Scientist: The target is a 50S ribosomal protein L7ae-like protein from Eubacteriales. Its site mixes greasy side chains, backbone groups and charges of both signs, so a binder must cover the nonpolar parts without leaving polar groups stranded.

The target sequence is: MSSDIPLPAVYVAGLNQSKKLIKGGSARKAFAATDAEEKLVSVLKDLCSDAEIELDCTKTMEELGKLCEIDVGCAVCVVLK

The starting design, an 82-residue minibinder, is: GEEEAEIRQLIEIIREYIENVSASALGDEHFSEEEREELASLVEEAKEADDLESLRKILIRFNRIIVRNLDDDAADEEDEQQ

A model of the two together, with the target as the first chain:
Amino acid sequence: MSSDIPLPAVYVAGLNQSKKLIKGGSARKAFAATDAEEKLVSVLKDLCSDAEIELDCTKTMEELGKLCEIDVGCAVCVVLK
Amino acid sequence: GEEEAEIRQLIEIIREYIENVSASALGDEHFSEEEREELASLVEEAKEADDLESLRKILIRFNRIIVRNLDDDAADEEDEQQ
Repeated sequence: MSSDIPLPAVYVAGLNQSKKLIKGGSARKAFAATDAEEKLVSVLKDLCSDAEIELDCTKTMEELGKLCEIDVGCAVCVVLK
Repeated sequence: GEEEAEIRQLIEIIREYIENVSASALGDEHFSEEEREELASLVEEAKEADDLESLRKILIRFNRIIVRNLDDDAADEEDEQQ
């Protein structure tokens, strides 16, 4: 079987929670959905730049929901440090 | 090694997040009675969990409840949105 079980990435979903975690220094990487509003993405770009973390904009809301293992789509989520 | 350090850091971040959210939820009217009961149960589970996988699963349940209640574009708290 795979010799490395990837360390499970731990996600927090939701715009408000993600912004707080990014500002607080607890986020390692952020995701904004390709089908999210551009204003939302612009805010996250600023926050991620300030926090010196990567912002990934390659996944849809549906894909982010699956990534976070929730039963709904989400526009924003972060991976914890 | 480095993996253990990353795991311990993640556990601490998850615990801190869960504690912060639960403290807010106790005074927050946005949650239904059922949601508050579920959040309280999850907080108790998180206090007993000491491994990343258990805490990760608890957080997924937290995420679902939080997203359903606070993820309606309320990040812009402008008064005109009444």

Colleague: The binder meets that site mainly with its first and third helices and the loop after the third. All structures and changes in binding here are computed, not measured. Each mutant is compared with the parent, the best design so far.

Scientist: Rate the binder swaps E6A+L10Y+L52F+E53N: are they predicted to help, hurt or be neutral?

Colleague: They hurt, so the parent stays. Binder Y10 trades target L80 for L7, P8 and V10. Binder F52 also reaches target V10, while binder R56 loses it. The rings may crowd that patch, though no swap is isolated.

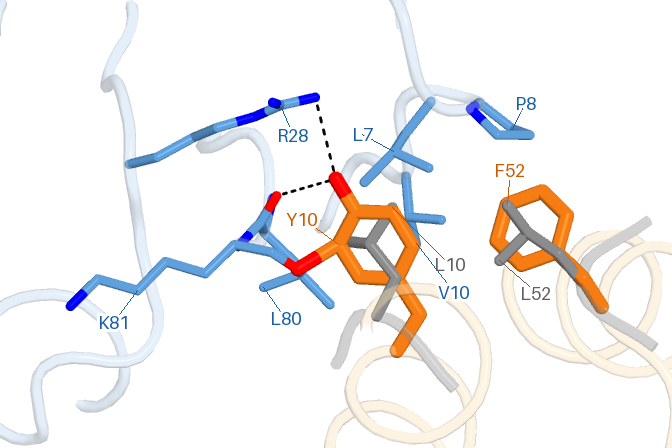
Binder L10Y+L52F near target L7, P8, V10 and L80, with old side chains gray, new ones orange and target residues blue. The close-ups each come from a single predicted structure, whose polar contacts are dashed; a bond that most other predictions lack is treated as absent in the text.

Scientist: Is predicted binding gained or reduced with E6D+A74I?

Colleague: Neither; it's about unchanged, and the parent stays. In the binder's loop, I74 finds target L15, but binder D6 loses a faint touch on target L7, and binder L10 leaves target K81. An added hydrophobic contact need not bring a net gain.

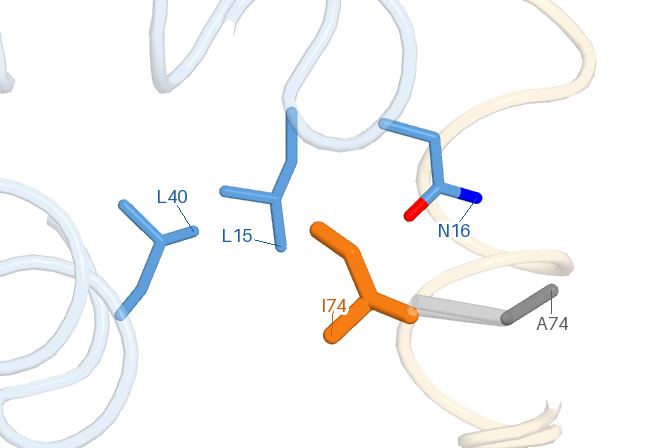
Binder A74I near target L15, N16 and L40.

Scientist: Is the I13L+L70E mutant predicted to be a better binder than the parent?

Colleague: Yes, and it becomes the parent. In the first helix, binder L13 keeps target L80 and adds S26. Binder loop residue 70, which only grazed target Q17, now lies against G14 and N16 and hydrogen-bonds to the backbone of L15 and N16. A carboxylate suits backbone NH groups, which may outweigh the lost salt bridge from binder R64 to target D71. Either swap could contribute.

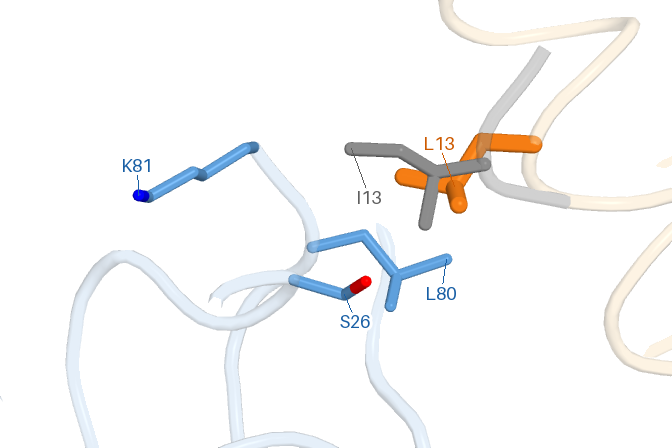
Binder I13L near target S26, L80 and K81.

Scientist: With V21E, would you expect a stronger or weaker binder?

Colleague: Stronger, by prediction, so it is carried forward. In the first helix, binder V21 rested on target Q17, whereas E21 forms a salt bridge with target K20. As this is a lone swap, charge pairing is the likely explanation.

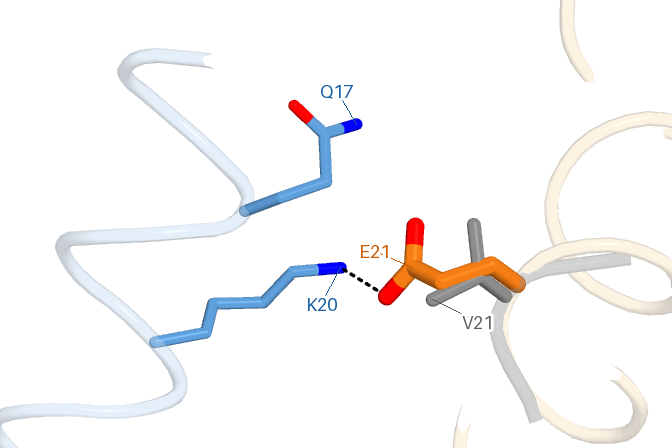
Binder V21E near target Q17 and K20.

Scientist: Tell me what L10S+N63F does to predicted affinity.

Colleague: It lowers it sharply, and the parent stays. Binder S10 loses the leucine's hold on target V10 and L80. In the third helix, binder F63 still covers target V12 and A13, but cannot make the asparagine's hydrogen bonds to the Y11 and A13 backbone. Binder L13 also loses its contacts. Both swaps plausibly cost something.

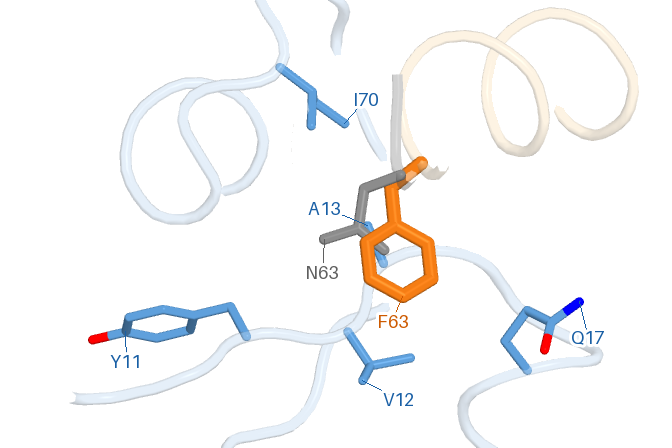
Binder N63F near target Y11, V12 and A13.

Scientist: How does E78D compare with the parent in modelled affinity?

Colleague: It matches closely and isn't kept. Neither acid holds the target from this spot in the binder's tail, so shortening it probably matters little.

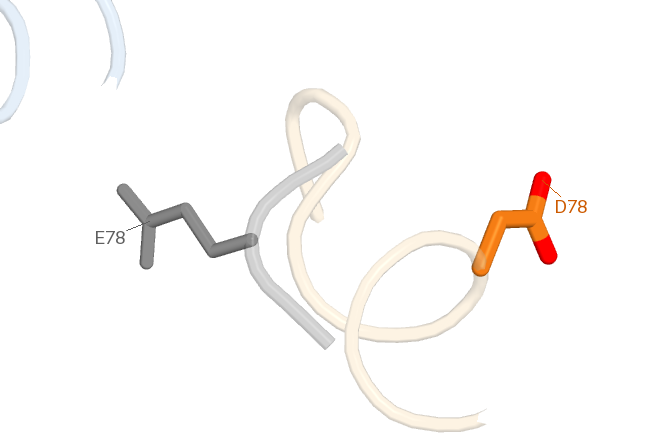
Binder E78D, with the old binder laid onto the new pose and no target residue close enough to draw.

Scientist: Does N63S help or hurt in the predictions, or is it neutral?

Colleague: It hurts, so asparagine stays. Binder S63 keeps the hydrogen bond to target A13's backbone, but loses the one to Y11 and the packing on V12. An amide can donate and accept hydrogen bonds along a strand's edge; serine seems too short to span it, and phenylalanine lacks the polar groups.

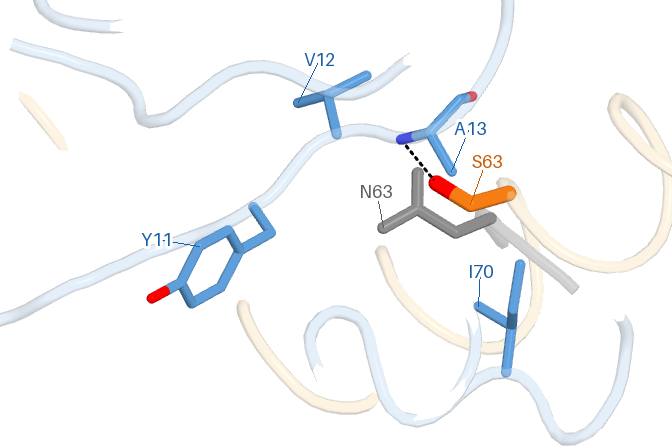
Binder N63S near target Y11, V12 and A13.

Scientist: With E3Y+S24E, is computed binding gained or reduced?

Colleague: Gained, and this is the new parent. Neither position, at opposite ends of the binder's first helix, had a steady contact. Now binder Y3 rests on target I5, and binder E24 joins E21 in pairing with target K20. Ring against aliphatic chain and acid against base both make sense, but their shares can't be separated.

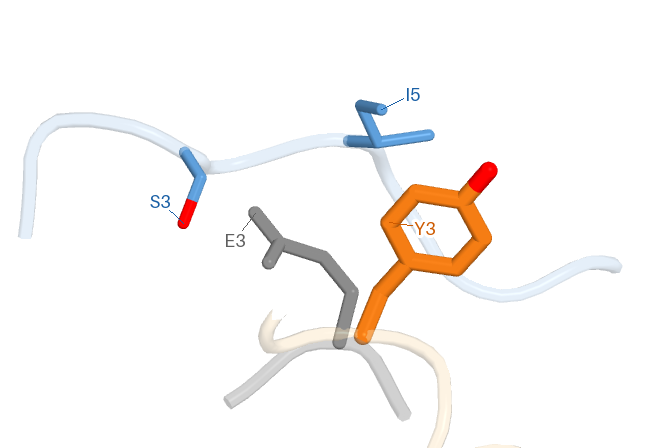
Binder E3Y near target S3 and I5.

Scientist: Is R56K+L59N+R68Y+E70K expected to bind better than the parent?

Colleague: No, far more poorly, so it is dropped. Binder K56 lacks the arginine's salt bridge to target E69. Binder N59 exchanges packing on target V12 for a hydrogen bond to the Y11 backbone, and binder K70 loses the hold on target G14 and L15. Binder Y68, like the arginine, only brushes target V72. The losses probably add up.

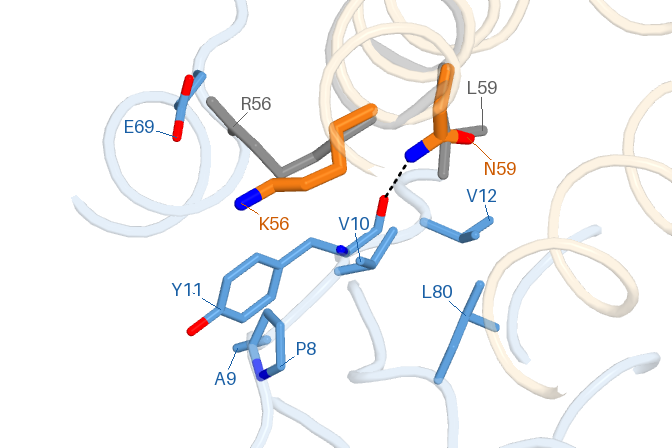
Binder R56K+L59N near target V10, Y11, V12 and E69.

Scientist: Would you call E6R+K57Q stronger or weaker, going by the predictions?

Colleague: Neither; it's comparable, and the parent stays. Binder residue 6 lies against target L7 with either charge, presumably through its carbon chain. Binder residue 57 has no steady contact before or after.

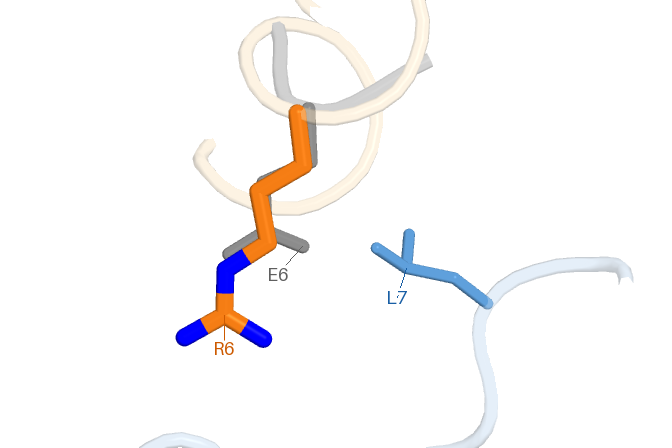
Binder E6R near target L7.

Scientist: What does L13K+L52R do to computed affinity?

Colleague: It lowers it, so both leucines stay. Binder K13 gives up target S26 and L80 and only skims K81, while binder L10 also loses L80. Binder R52 still meets target P8. Charged groups probably suit these largely nonpolar spots poorly, with the visible damage mostly in the first helix.

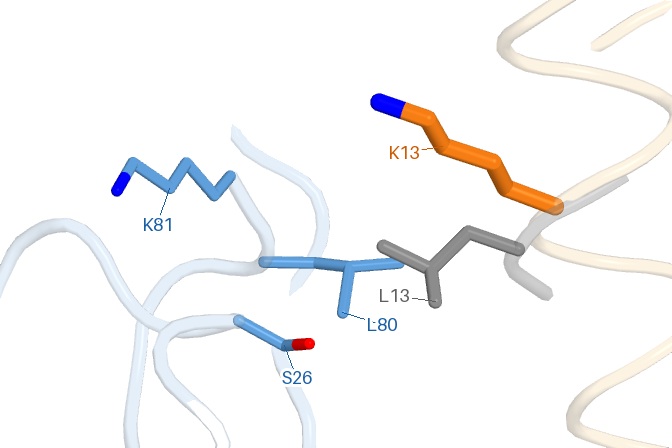
Binder L13K near target S26, L80 and K81.

Scientist: How does L10W+Q81W compare with the parent in predicted affinity?

Colleague: It falls far short and is dropped. Binder residue 81 has no steady contact either way, so suspicion falls on W10. That ring adds target P8 and a hydrogen bond to the K81 backbone, but leaves L80, and binder R56 loses target V10. Tyrosine and serine also lost L80, suggesting that leucine's fit matters more than extra contacts.

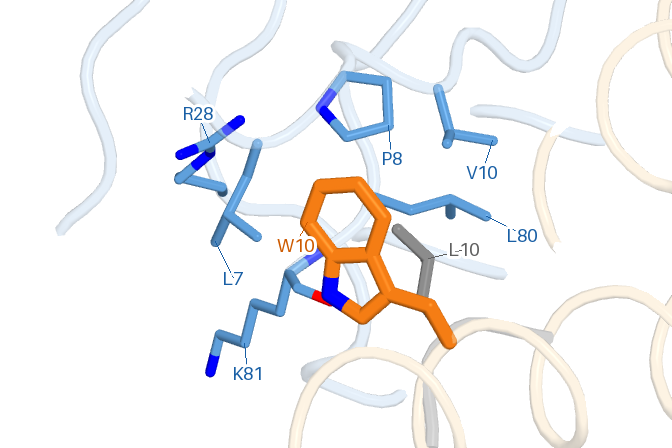
Binder L10W near target P8, V10, L80 and K81.

Scientist: Rate Y17N+R64Y+E70Q+Q81M by prediction: helpful, harmful or neutral?

Colleague: Harmful, so the parent stays. Binder Y17 covered target V12, Q17 and L21; N17 offers only a hydrogen bond to Q17. Binder Y64 adds target V72 but loses a hydrogen bond to the target's I70 backbone, and binder Q70 loses one to L15's. Binder M81 makes no steady contact. Less nonpolar cover and weaker backbone pairing could both be responsible.

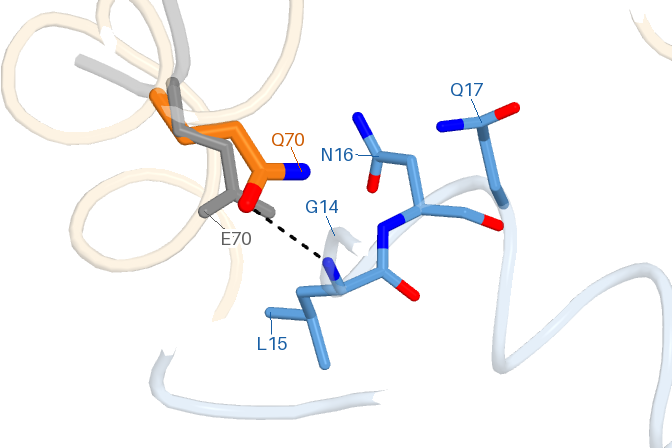
Binder E70Q near target G14, L15, N16 and Q17.

Scientist: Does the modelling show binding gained or reduced with I7V+A75K?

Colleague: Neither, and the parent stays. The smaller binder V7 loosens its contact with target L7, and binder K75 loses the alanine's slight touch on target E37. The lysine forms no salt bridge, so a nearby opposite charge guarantees nothing.

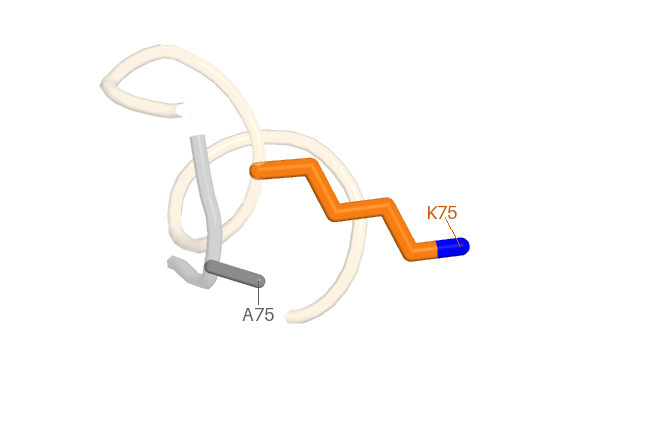
Binder A75K, with the old binder laid onto the new pose and no target residue close enough to draw.

Scientist: Is I7V+E48R+I66M+E70G a better binder than the parent, as modelled?

Colleague: No, a poorer one, and it isn't kept. Binder V7 and M66 retain target L7 and Q17 respectively, and binder R48 makes no steady contact. Binder G70, with no side chain, loses target G14 and L15 altogether. That is the likeliest cause, though binder E21 also lets go of target Q17.

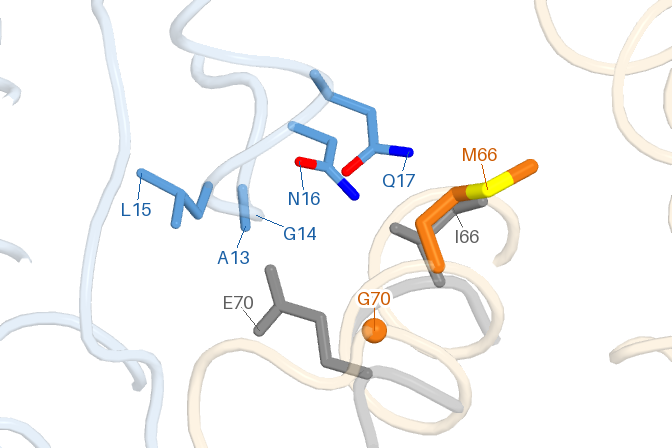
Binder I66M+E70G near target G14, L15, N16 and Q17.

Scientist: Would E21I+E70R+A75L+Q81R give a stronger or weaker predicted binder?

Colleague: Weaker, so the parent stays. Binder I21 forfeits the salt bridge to target K20, and binder R70 has no steady contact. Binder L75 gains target L15, K39 and L40, and binder R81 grazes K39, but that apparently cannot repay the loss of the glutamates.

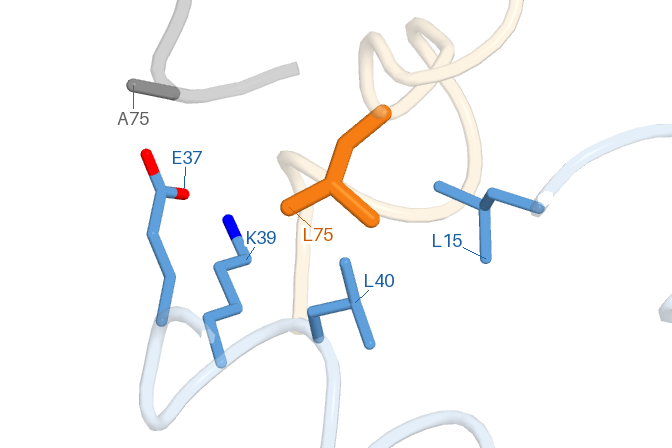
Binder A75L near target L15, E37, K39 and L40, with the old binder laid onto the new pose.

Scientist: Tell me what E2L+I66Y is expected to do to affinity.

Colleague: It lowers it, and the parent stays. Binder residue 2 has no steady contact either way, and binder Y66 sits on target Q17 as the isoleucine did. Binder E21 stops packing on Q17, but other contacts appear, so the contacts don't clearly explain the drop.

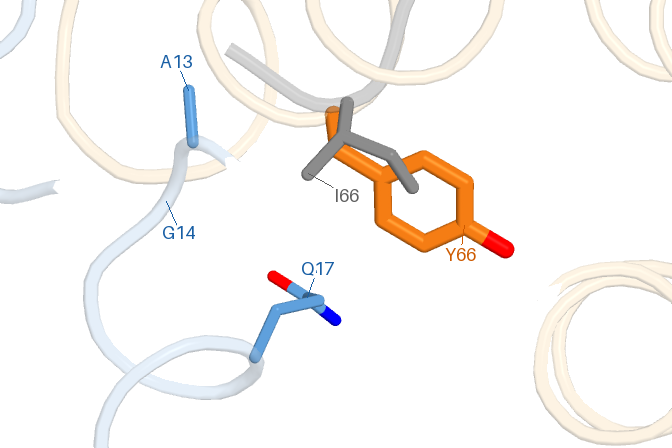
Binder I66Y near target A13, G14 and Q17.

Scientist: How does E6R+I11M+E12D+R68I compare with the parent in computed affinity?

Colleague: It outperforms it and becomes the parent. In the third helix, binder I68 settles on target V72, which arginine and tyrosine only brushed. Binder R64 trades its hydrogen bond to the target's I70 backbone for a salt bridge with target D71. Binder R6 keeps target L7, and binder M11 and D12 make no steady contact. E6R was neutral alongside K57Q, so R68I is a plausible source, though it isn't isolated.

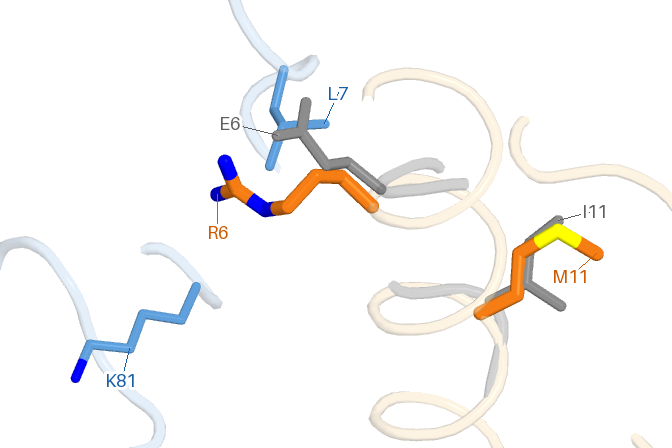
Binder E6R+I11M near target L7 and K81.

Scientist: Which design is best overall?

Colleague: That one, carrying E3Y+E6R+I11M+E12D+I13L+V21E+S24E+R68I+L70E. It is predicted to bind far better than the start, with a confidently modelled interface.

Its sequence is: GEYEARIRQLMDLIREYIENESAEALGDEHFSEEEREELASLVEEAKEADDLESLRKILIRFNRIIVINEDDDAADEEDEQQ

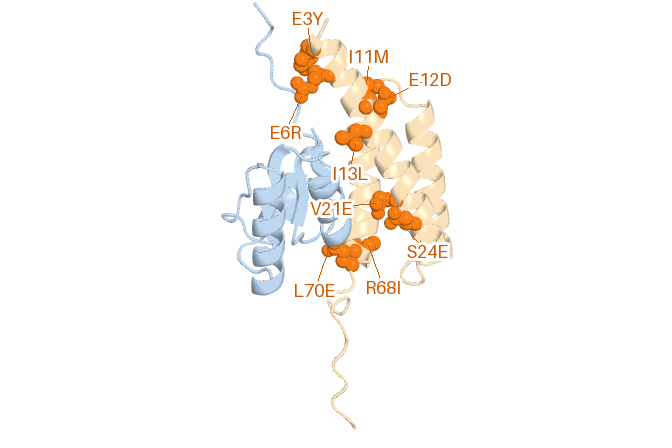
The final complex, with the target pale blue, the binder pale orange and side chains that differ from the start as orange spheres.

Scientist: So what does this target want from a binder?

Colleague: The predictions favor a nonpolar face with precisely placed polar groups. Binder L10, L13, I14, Y17, L52 and L59 cover target P8, V10, V12, L21 and L80. At the margins, binder Y3 and I7 meet target I5 and L7, and binder I68 meets target V72.

They favor an amide at binder 63 for the backbone of target Y11 and A13, and glutamate at binder 70 for that of L15. Binder glutamates 21 and 24 pair with target K20, while binder arginines 56 and 64 pair with target E69 and D71. Lone swaps support N63 and E21; the rest is inferred from combinations and contacts.

They disfavor rings or serine at binder 10, positive charges at 13 and 52, small polar residues at 17 and 59, and replacing N63, E21, I66 or E70. New contacts from the binder's tail bring no evident predicted gain, so preserving the central packing and backbone hydrogen bonds comes first.